The target is a ribbon-helix-helix (RHH) domain-containing protein from Pseudomonadota.

Target sequence: MENRTARLTLLIDPAKKQIFEEICALHDLTPSQVVRQMIRDYVQQHGTPEQHARMPPNARLSTR

Starting antibody Fv, with each chain numbered sequentially: VH: EVQLQQSGAELVKPGASVKLSCKASGYTFTKSAMHWVKQRPGRGLEWIGRIHPKEVVIKYNEKFKSKATLTVDKPSSTAYMQLSSLTSEDSAVYYCARSVTGDIIKLDYWGQGTTLTVSS VL: QAVVTQESALTTSPGETVTLTCRSSTGAVGDTYEVNWVQEKPDHLFTGLIGGASVRIPGVPARFSGSLIGNKAALTITGAQTEDEAIYFCALNGVFDTVFGGGTKLTVL

Structure prediction before any mutation:
């Protein structure tokens, strides 16, 4: 079962939101795809071994 | 009506290059990405790459990075794919397909395909 | 590169409900990919059916629906018709790549 049932909500500056959405569209990606990748990268970079062990398997990470 | 009109069939010799075209109509060309796809019998579909015409943002499948070059001509609303150093493995039907991106991605309209035959 | 797996062939009958699936070797399809379903009819006629895993593209008959089930994407045809005989591809659009499945040949007898 796909587990995208939780919501993370934030308020951001409207101009920054629009710029982010425009960049996503230029790369043929949805804002949600990009944010999910940022979360995966953050968890990989900053998570503990125990937290990594609890993550779903084999998410690909951004290079750099 | 959105239409993607592709150039006609090509018969070429190994080692040559070919440039395939995809003329878009019925929408604002610079607002949507264009994908290129290869189809060989029994091999399904292979993604070659995409180009977004607004800022000419390009992404290639690594397999095709040295084979394909994607360009656009904004005034004519036409996307191009050049294939170089042709071999018999490049014989296929090639498609362009439009991608509309927002909260979701819709890969909605496809060209009719261009048949490329590479024959010695 | 991810490998995307679909049933090679399925057979159904007019009026039956049939479900096609799409799986990625790299994990849950809905986690990393925006899912599209595309129909190929004879003479290389490709038409988009579903975007965003579940959203029908305008003009697509209501009998076509898409969903995410577990780690897979699914295309369901509720009340299949003879004209639905075609090859169906899933297209997975991700941050690193776009990958197509091998296609499912649907026969309606």
């Amino acid at each position: 079962m796909e587990n995208r049932t939780a919501r993370l909500t934030l308020l951001i500056d409207p101009a920054k939101k629009q710029i982010f959405e425009e960049i996503c569209a230029l790369h043929d990606l949805t804002p949600s795809q990009v944010v999910r990748q940022m979360i995966r990268d953050y968890v990989q970079q900053h998570g503990t071994p125990e937290q990594h062990a609890r993550m779903p398997p084999n998410a690909r990470l951004s290079t750099r | 009506e959105v239409q993607l009109q592709q150039s006609g069939a090509e018969l070429v010799k190994p080692g040559a290059s070919v440039k395939l075209s995809c003329k878009a109509s019925g929408y604002t060309f610079t607002k949507s990405a264009m994908h290129w796809v290869k189809q060989r019998p029994g091999r399904g579909l292979e993604w070659i790459g995409r180009i977004h015409p607004k800022e000419v943002v390009i992404k290639y499948n690594e397999k095709f990075k040295s084979k394909a070059t994607l360009t656009v001509d904004k005034p004519s609303s036409t996307a191009y794919m050049q294939l170089s150093s042709l071999t018999s493995e490049d014989s296929a039907v090639y498609y362009c397909a439009r991608s509309v991106t927002g909260d979701i991605i819709k890969l909605d309209y496809w060209g009719q395909g261009t048949t490329l035959t590479v024959s010695s | 590169q991810a490998v995307v797996t679909q049933e090679s062939a399925l057979t159904t009958s007019p009026g039956e409900t049939v479900t096609l699936t799409c799986r990625s070797s790299t994990g849950a399809v809905g986690d990393t990919y925006e899912v599209n379903w595309v129909q190929e009819k004879p003479d290389h006629l490709f038409t988009g059916l579903i975007g965003g895993a579940s959203v029908r593209i305008p003009g697509v008959p209501a009998r076509f629906s898409g969903s995410l089930i577990g780690n897979k994407a699914a295309l369901t045809i509720t009340g299949a018709q003879t004209e639905d005989e075609a090859i169906y591809f899933c297209a997975l659009n991700g941050v690193f790549d776009t990958v197509f499945g091998g296609g499912t040949k649907l026969t309606v007898l």

All structures and binding outcomes here are computed predictions, untested by experiment.

## Mutant 1: light 28

Does A to S at light position 28 make a better binder?

Prediction: No, it is about the same. Light A28 only grazes target E2, and serine finds no lasting contact. The starting design remains the template, the best design so far, on which each mutant is built.

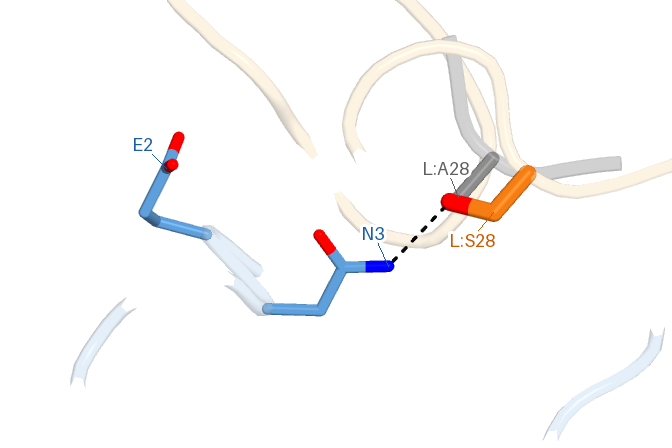
A to S at light 28 near target E2 and N3, with the old side chain gray, the new one orange and target residues blue. Here and below, any dashes link polar atoms that lie close in one sampled model; the description keeps to bonds found in a majority of the models.

## Mutant 2: light 96

Which binds more tightly, the template or a mutant with F to H at light position 96?

Prediction: Neither; they look equivalent. Light F96, in CDR-L3, rests against target Q37, R60, L61 and S62. Histidine merely brushes Q37, and light D97 loses its salt bridge to target R60. These contacts seem dispensable here.

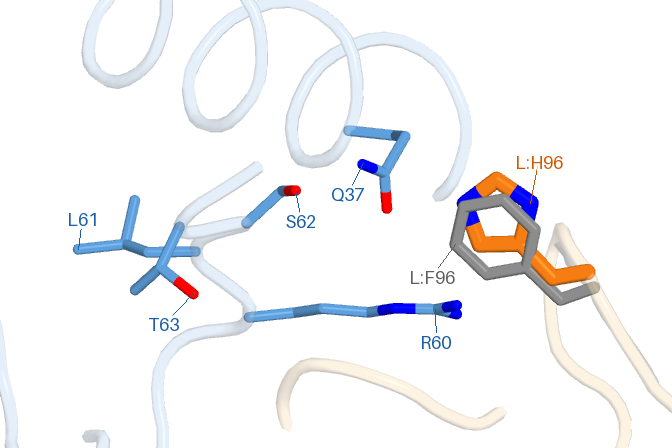
F to H at light 96, with target Q37 and R60 to T63.

## Mutant 3: light 32 and 34

Are T to V at light position 32 and E to Q at light position 34 together harmful or helpful?

Prediction: Neither, apparently. Valine trades faint contacts with target Q33 and R40 for packing against R60. Glutamine lies against target T30 and Q33, as glutamate does. Neither mutation is kept.

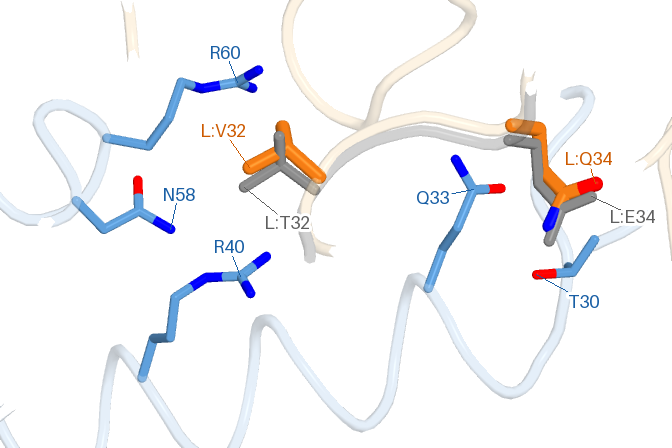
T to V at light 32 and E to Q at light 34, with target T30, Q33, R40 and R60.

## Mutant 4: heavy 57

Would you expect V to I at heavy position 57 to improve, impair or maintain binding?

Prediction: It likely maintains it. Either hydrophobic side chain at this CDR-H2 position meets target L26 and H27, and the extra carbon reaches no new partner. Valine stays.

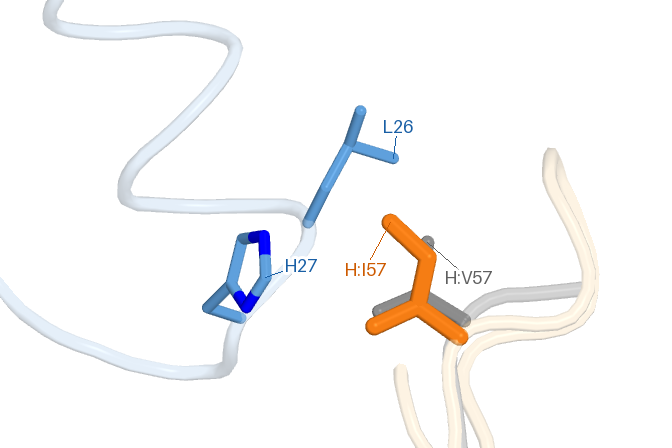
V to I at heavy 57, with target L26 and H27.

## Mutant 5: light 94

Is G to P at light position 94 bad news for binding?

Prediction: Yes, binding suffers. Light G94 lightly touches target L29 and Q33. The mutant cannot be placed reliably on the target, so its contacts are unknown. CDR-L3 may need glycine's small size or backbone freedom, and the template retains it.

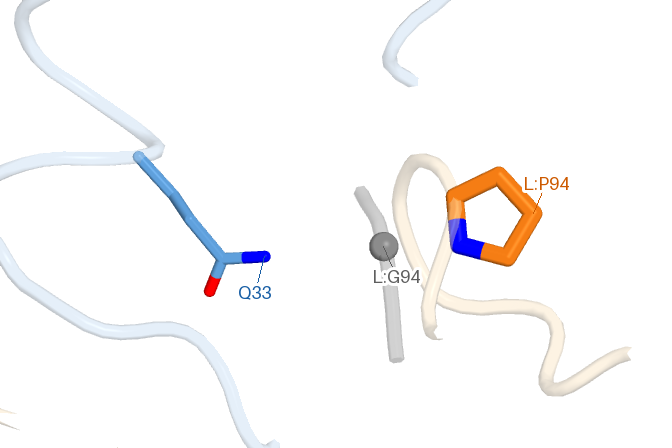
G to P at light 94, with target Q33.

## Mutant 6: heavy 101

How would you describe the impact of T to A at heavy position 101?

Prediction: Positive, most likely. Heavy T101, in CDR-H3, contacts target A25, D28 and L29 and hydrogen-bonds to D28. Alanine keeps only the packing against D28, but heavy I105 now reaches target L29, and light T32 reaches target A59. A smaller residue may let the loops settle better. This mutant becomes the template.

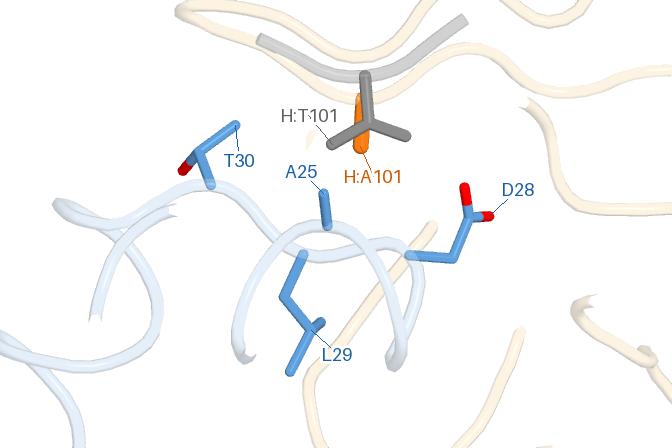
T to A at heavy 101, with target A25, D28, L29 and T30.

## Mutant 7: heavy 103 and light 94

Do D to G at heavy position 103 and G to L at light position 94 make a better binder?

Prediction: No, a far worse one. Heavy D103 only skims target T30, as light G94 does target L29 and Q33. No dependable bound structure emerges for the mutant, which is dropped. The result fits a need for glycine at light 94, although either mutation could be responsible.

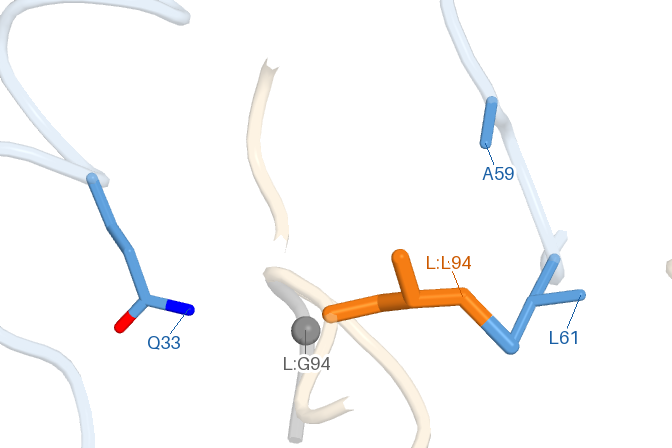
G to L at light 94, with target Q33, A59 and L61.

## Mutant 8: light 28

With heavy A101 in place, which binds more tightly, the template or a mutant with A to S at light position 28?

Prediction: Neither; they look alike. Serine again gives up alanine's faint touch on target E2, and light T32 leaves target A59 at no evident cost. The template is unchanged.

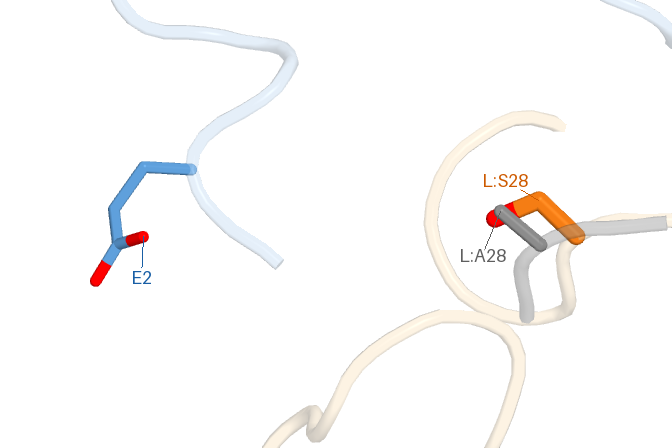
A to S at light 28, with target E2.

## Mutant 9: light 28 and 96

Is A to S at light position 28, combined with F to Y at light position 96, harmful or helpful?

Prediction: Helpful, apparently, and by a wide margin. Light Y96 holds on to target Q37, releases R60, L61 and S62, and hydrogen-bonds to D41, presumably through its new hydroxyl. Light S28 now packs against target E2 and forms backbone-to-backbone hydrogen bonds with P57 and A59. Light T26 also bonds to the target R60 backbone, while light D31 and heavy I105 gain packing against target R36 and D28, respectively.

Serine alone is neutral, so the gain appears to need tyrosine, perhaps to let the target's C-terminal tail settle along CDR-L1. Whether tyrosine alone suffices is untested. Both mutations enter the template.

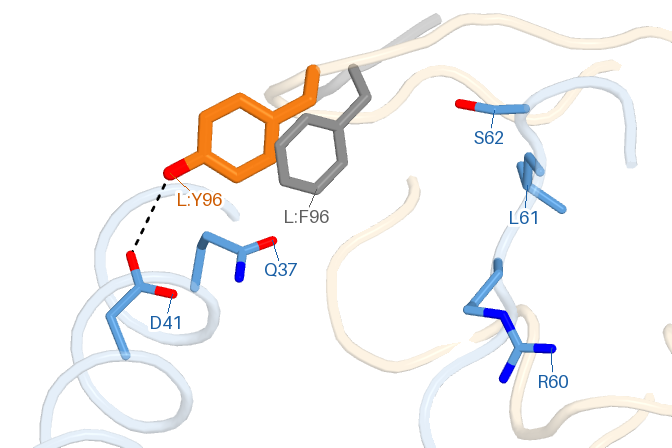
F to Y at light 96, with target Q37, D41 and R60 to S62.

## Mutant 10: light 32 and 93

Do T to V at light position 32 and N to L at light position 93 improve, impair or maintain binding?

Prediction: They likely impair it. Light T32 hydrogen-bonds to target Q37 and N58, and light N93 to the target D28 backbone. The nonpolar replacements lose these bonds, though their backbones still bond to target Q33. Heavy I105 also slips off target D28 and T30. The missing hydrogen bonds are a plausible cause, but neither mutation can be singled out. Both are discarded.

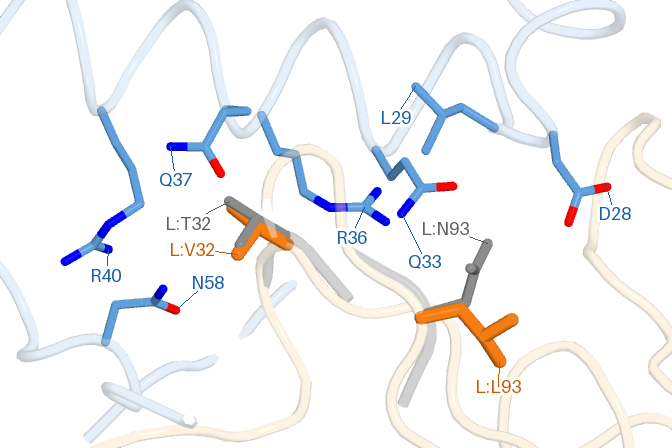
T to V at light 32 and N to L at light 93, with target D28, Q33, Q37 and N58.

## Mutant 11: light 30

Does G to D at light position 30 spell trouble for binding?

Prediction: Yes, binding weakens. The backbone of light G30 hydrogen-bonds to target R4, and aspartate replaces that bond with a salt bridge. Despite some new packing elsewhere, heavy I105 loses target D28, L29 and T30. An attractive charge pair may thus shift the wider fit unfavorably. Glycine stays.

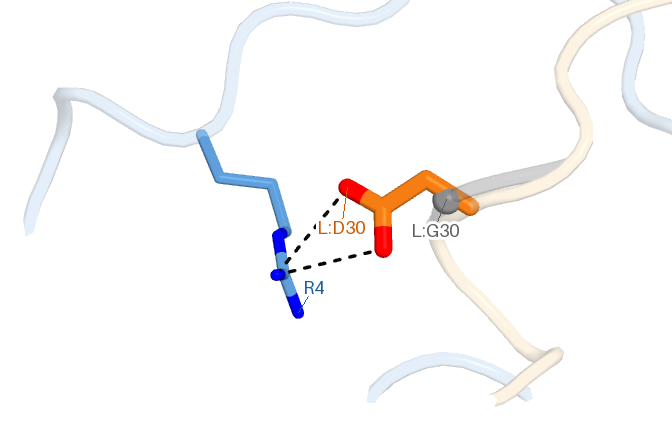
G to D at light 30, with target R4.

## Mutant 12: heavy 105

What impact does I to Y at heavy position 105 have on binding?

Prediction: Negative, most likely. Heavy I105, in CDR-H3, lies across target D28, L29 and T30, whereas tyrosine makes no stable contact, perhaps because its rigid ring fits poorly. Heavy K106 gains a salt bridge to target D28, but heavy K54 loses target L26 and heavy A101 loses D28. The template keeps isoleucine.

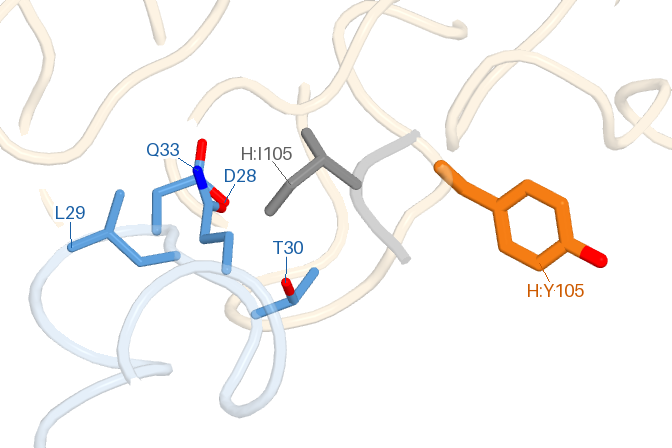
I to Y at heavy 105, with target D28, L29, T30 and Q33.

## Mutant 13: light 28

Does S to H at light position 28 make a better binder?

Prediction: No, a worse one. Histidine preserves serine's contacts with target E2, P57 and A59 and adds a hydrogen bond to the E2 backbone. However, light Y33 and N71 lose their bonds to the backbones of target A59 and E2, respectively, suggesting that the larger ring disturbs its neighbors. Serine stays.

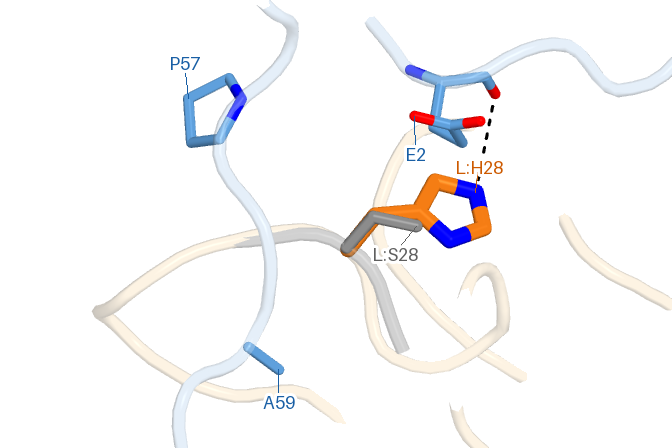
S to H at light 28, with target E2, P57 and A59.

## Mutant 14: heavy 105

Which binds more tightly, the template or a mutant with I to R at heavy position 105?

Prediction: The mutant. Of isoleucine's target partners, D28, L29 and T30, arginine keeps only D28, but it adds a salt bridge there. Heavy A101 picks up target L29, while light E34 loses its salt bridge to target R36. Unlike tyrosine, arginine is flexible and positively charged, which probably suits this acidic spot. It joins the template.

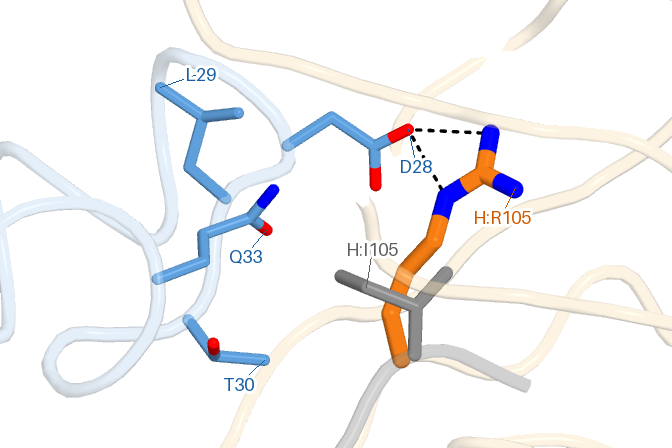
I to R at heavy 105, with target D28, L29, T30 and Q33.

## Mutant 15: heavy 55 and light 31

Are E to F at heavy position 55 and D to I at light position 31 together harmful or helpful?

Prediction: Very harmful, apparently. Heavy E55 rests against target L26, and light D31, although close to the like-charged target E2, forms salt bridges with target R36 and R40. The mutant's placement is too uncertain to assign contacts. Isoleucine cannot make those bridges, but phenylalanine may share the blame. Neither is kept.

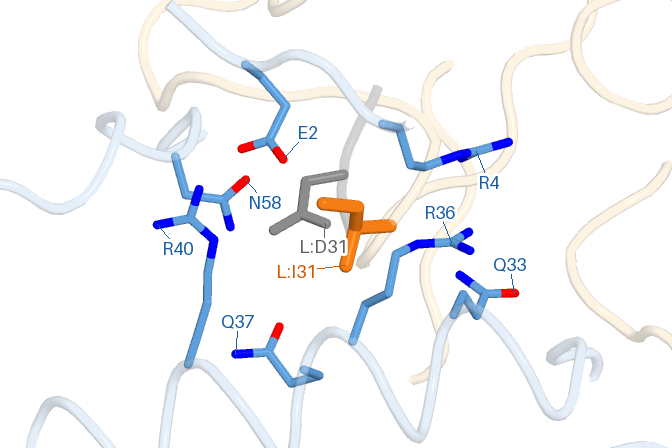
D to I at light 31, overlaid on the template's pose, with target E2, R36 and R40.

## What the predictions favor

Mutant 14 is the best design, predicted to bind far better than the start. It carries T to A at heavy 101, I to R at heavy 105, A to S at light 28 and F to Y at light 96.

Final sequence: VH: EVQLQQSGAELVKPGASVKLSCKASGYTFTKSAMHWVKQRPGRGLEWIGRIHPKEVVIKYNEKFKSKATLTVDKPSSTAYMQLSSLTSEDSAVYYCARSVAGDIRKLDYWGQGTTLTVSS VL: QAVVTQESALTTSPGETVTLTCRSSTGSVGDTYEVNWVQEKPDHLFTGLIGGASVRIPGVPARFSGSLIGNKAALTITGAQTEDEAIYFCALNGVYDTVFGGGTKLTVL

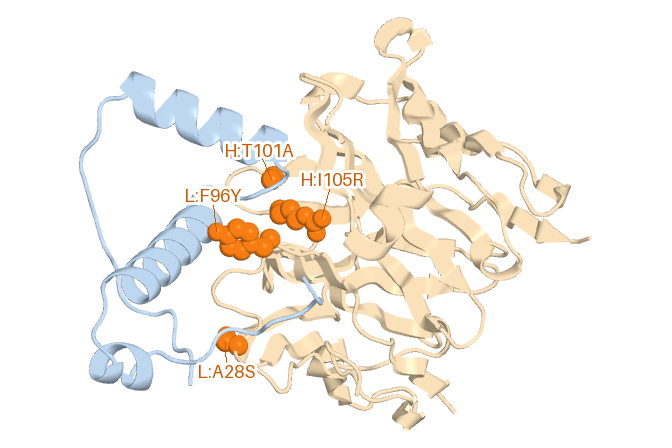
The final complex, with the target pale blue, the binder pale orange and side chains that differ from the start as orange spheres.

The predictions favor surrounding target D28 with polar partners: heavy H35 and S99, light N93, and a flexible positive side chain at heavy 105, alongside a small residue at heavy 101. CDR-H2 covers target L26 and H27, with valine or isoleucine equally acceptable at heavy 57.

In the light chain, the favored design offers an acid at 31 for target R36 and R40, and hydroxyls at 32 for target Q37 and N58 and at 96 for target D41. That tyrosine is paired with a small serine at light 28, whose backbone holds the target's tail.

The predictions discourage replacing light G30 or G94, placing rings at light 28 or heavy 105, and making hydrophobic swaps that include light D31 or N93, though those two are tested only in double mutants.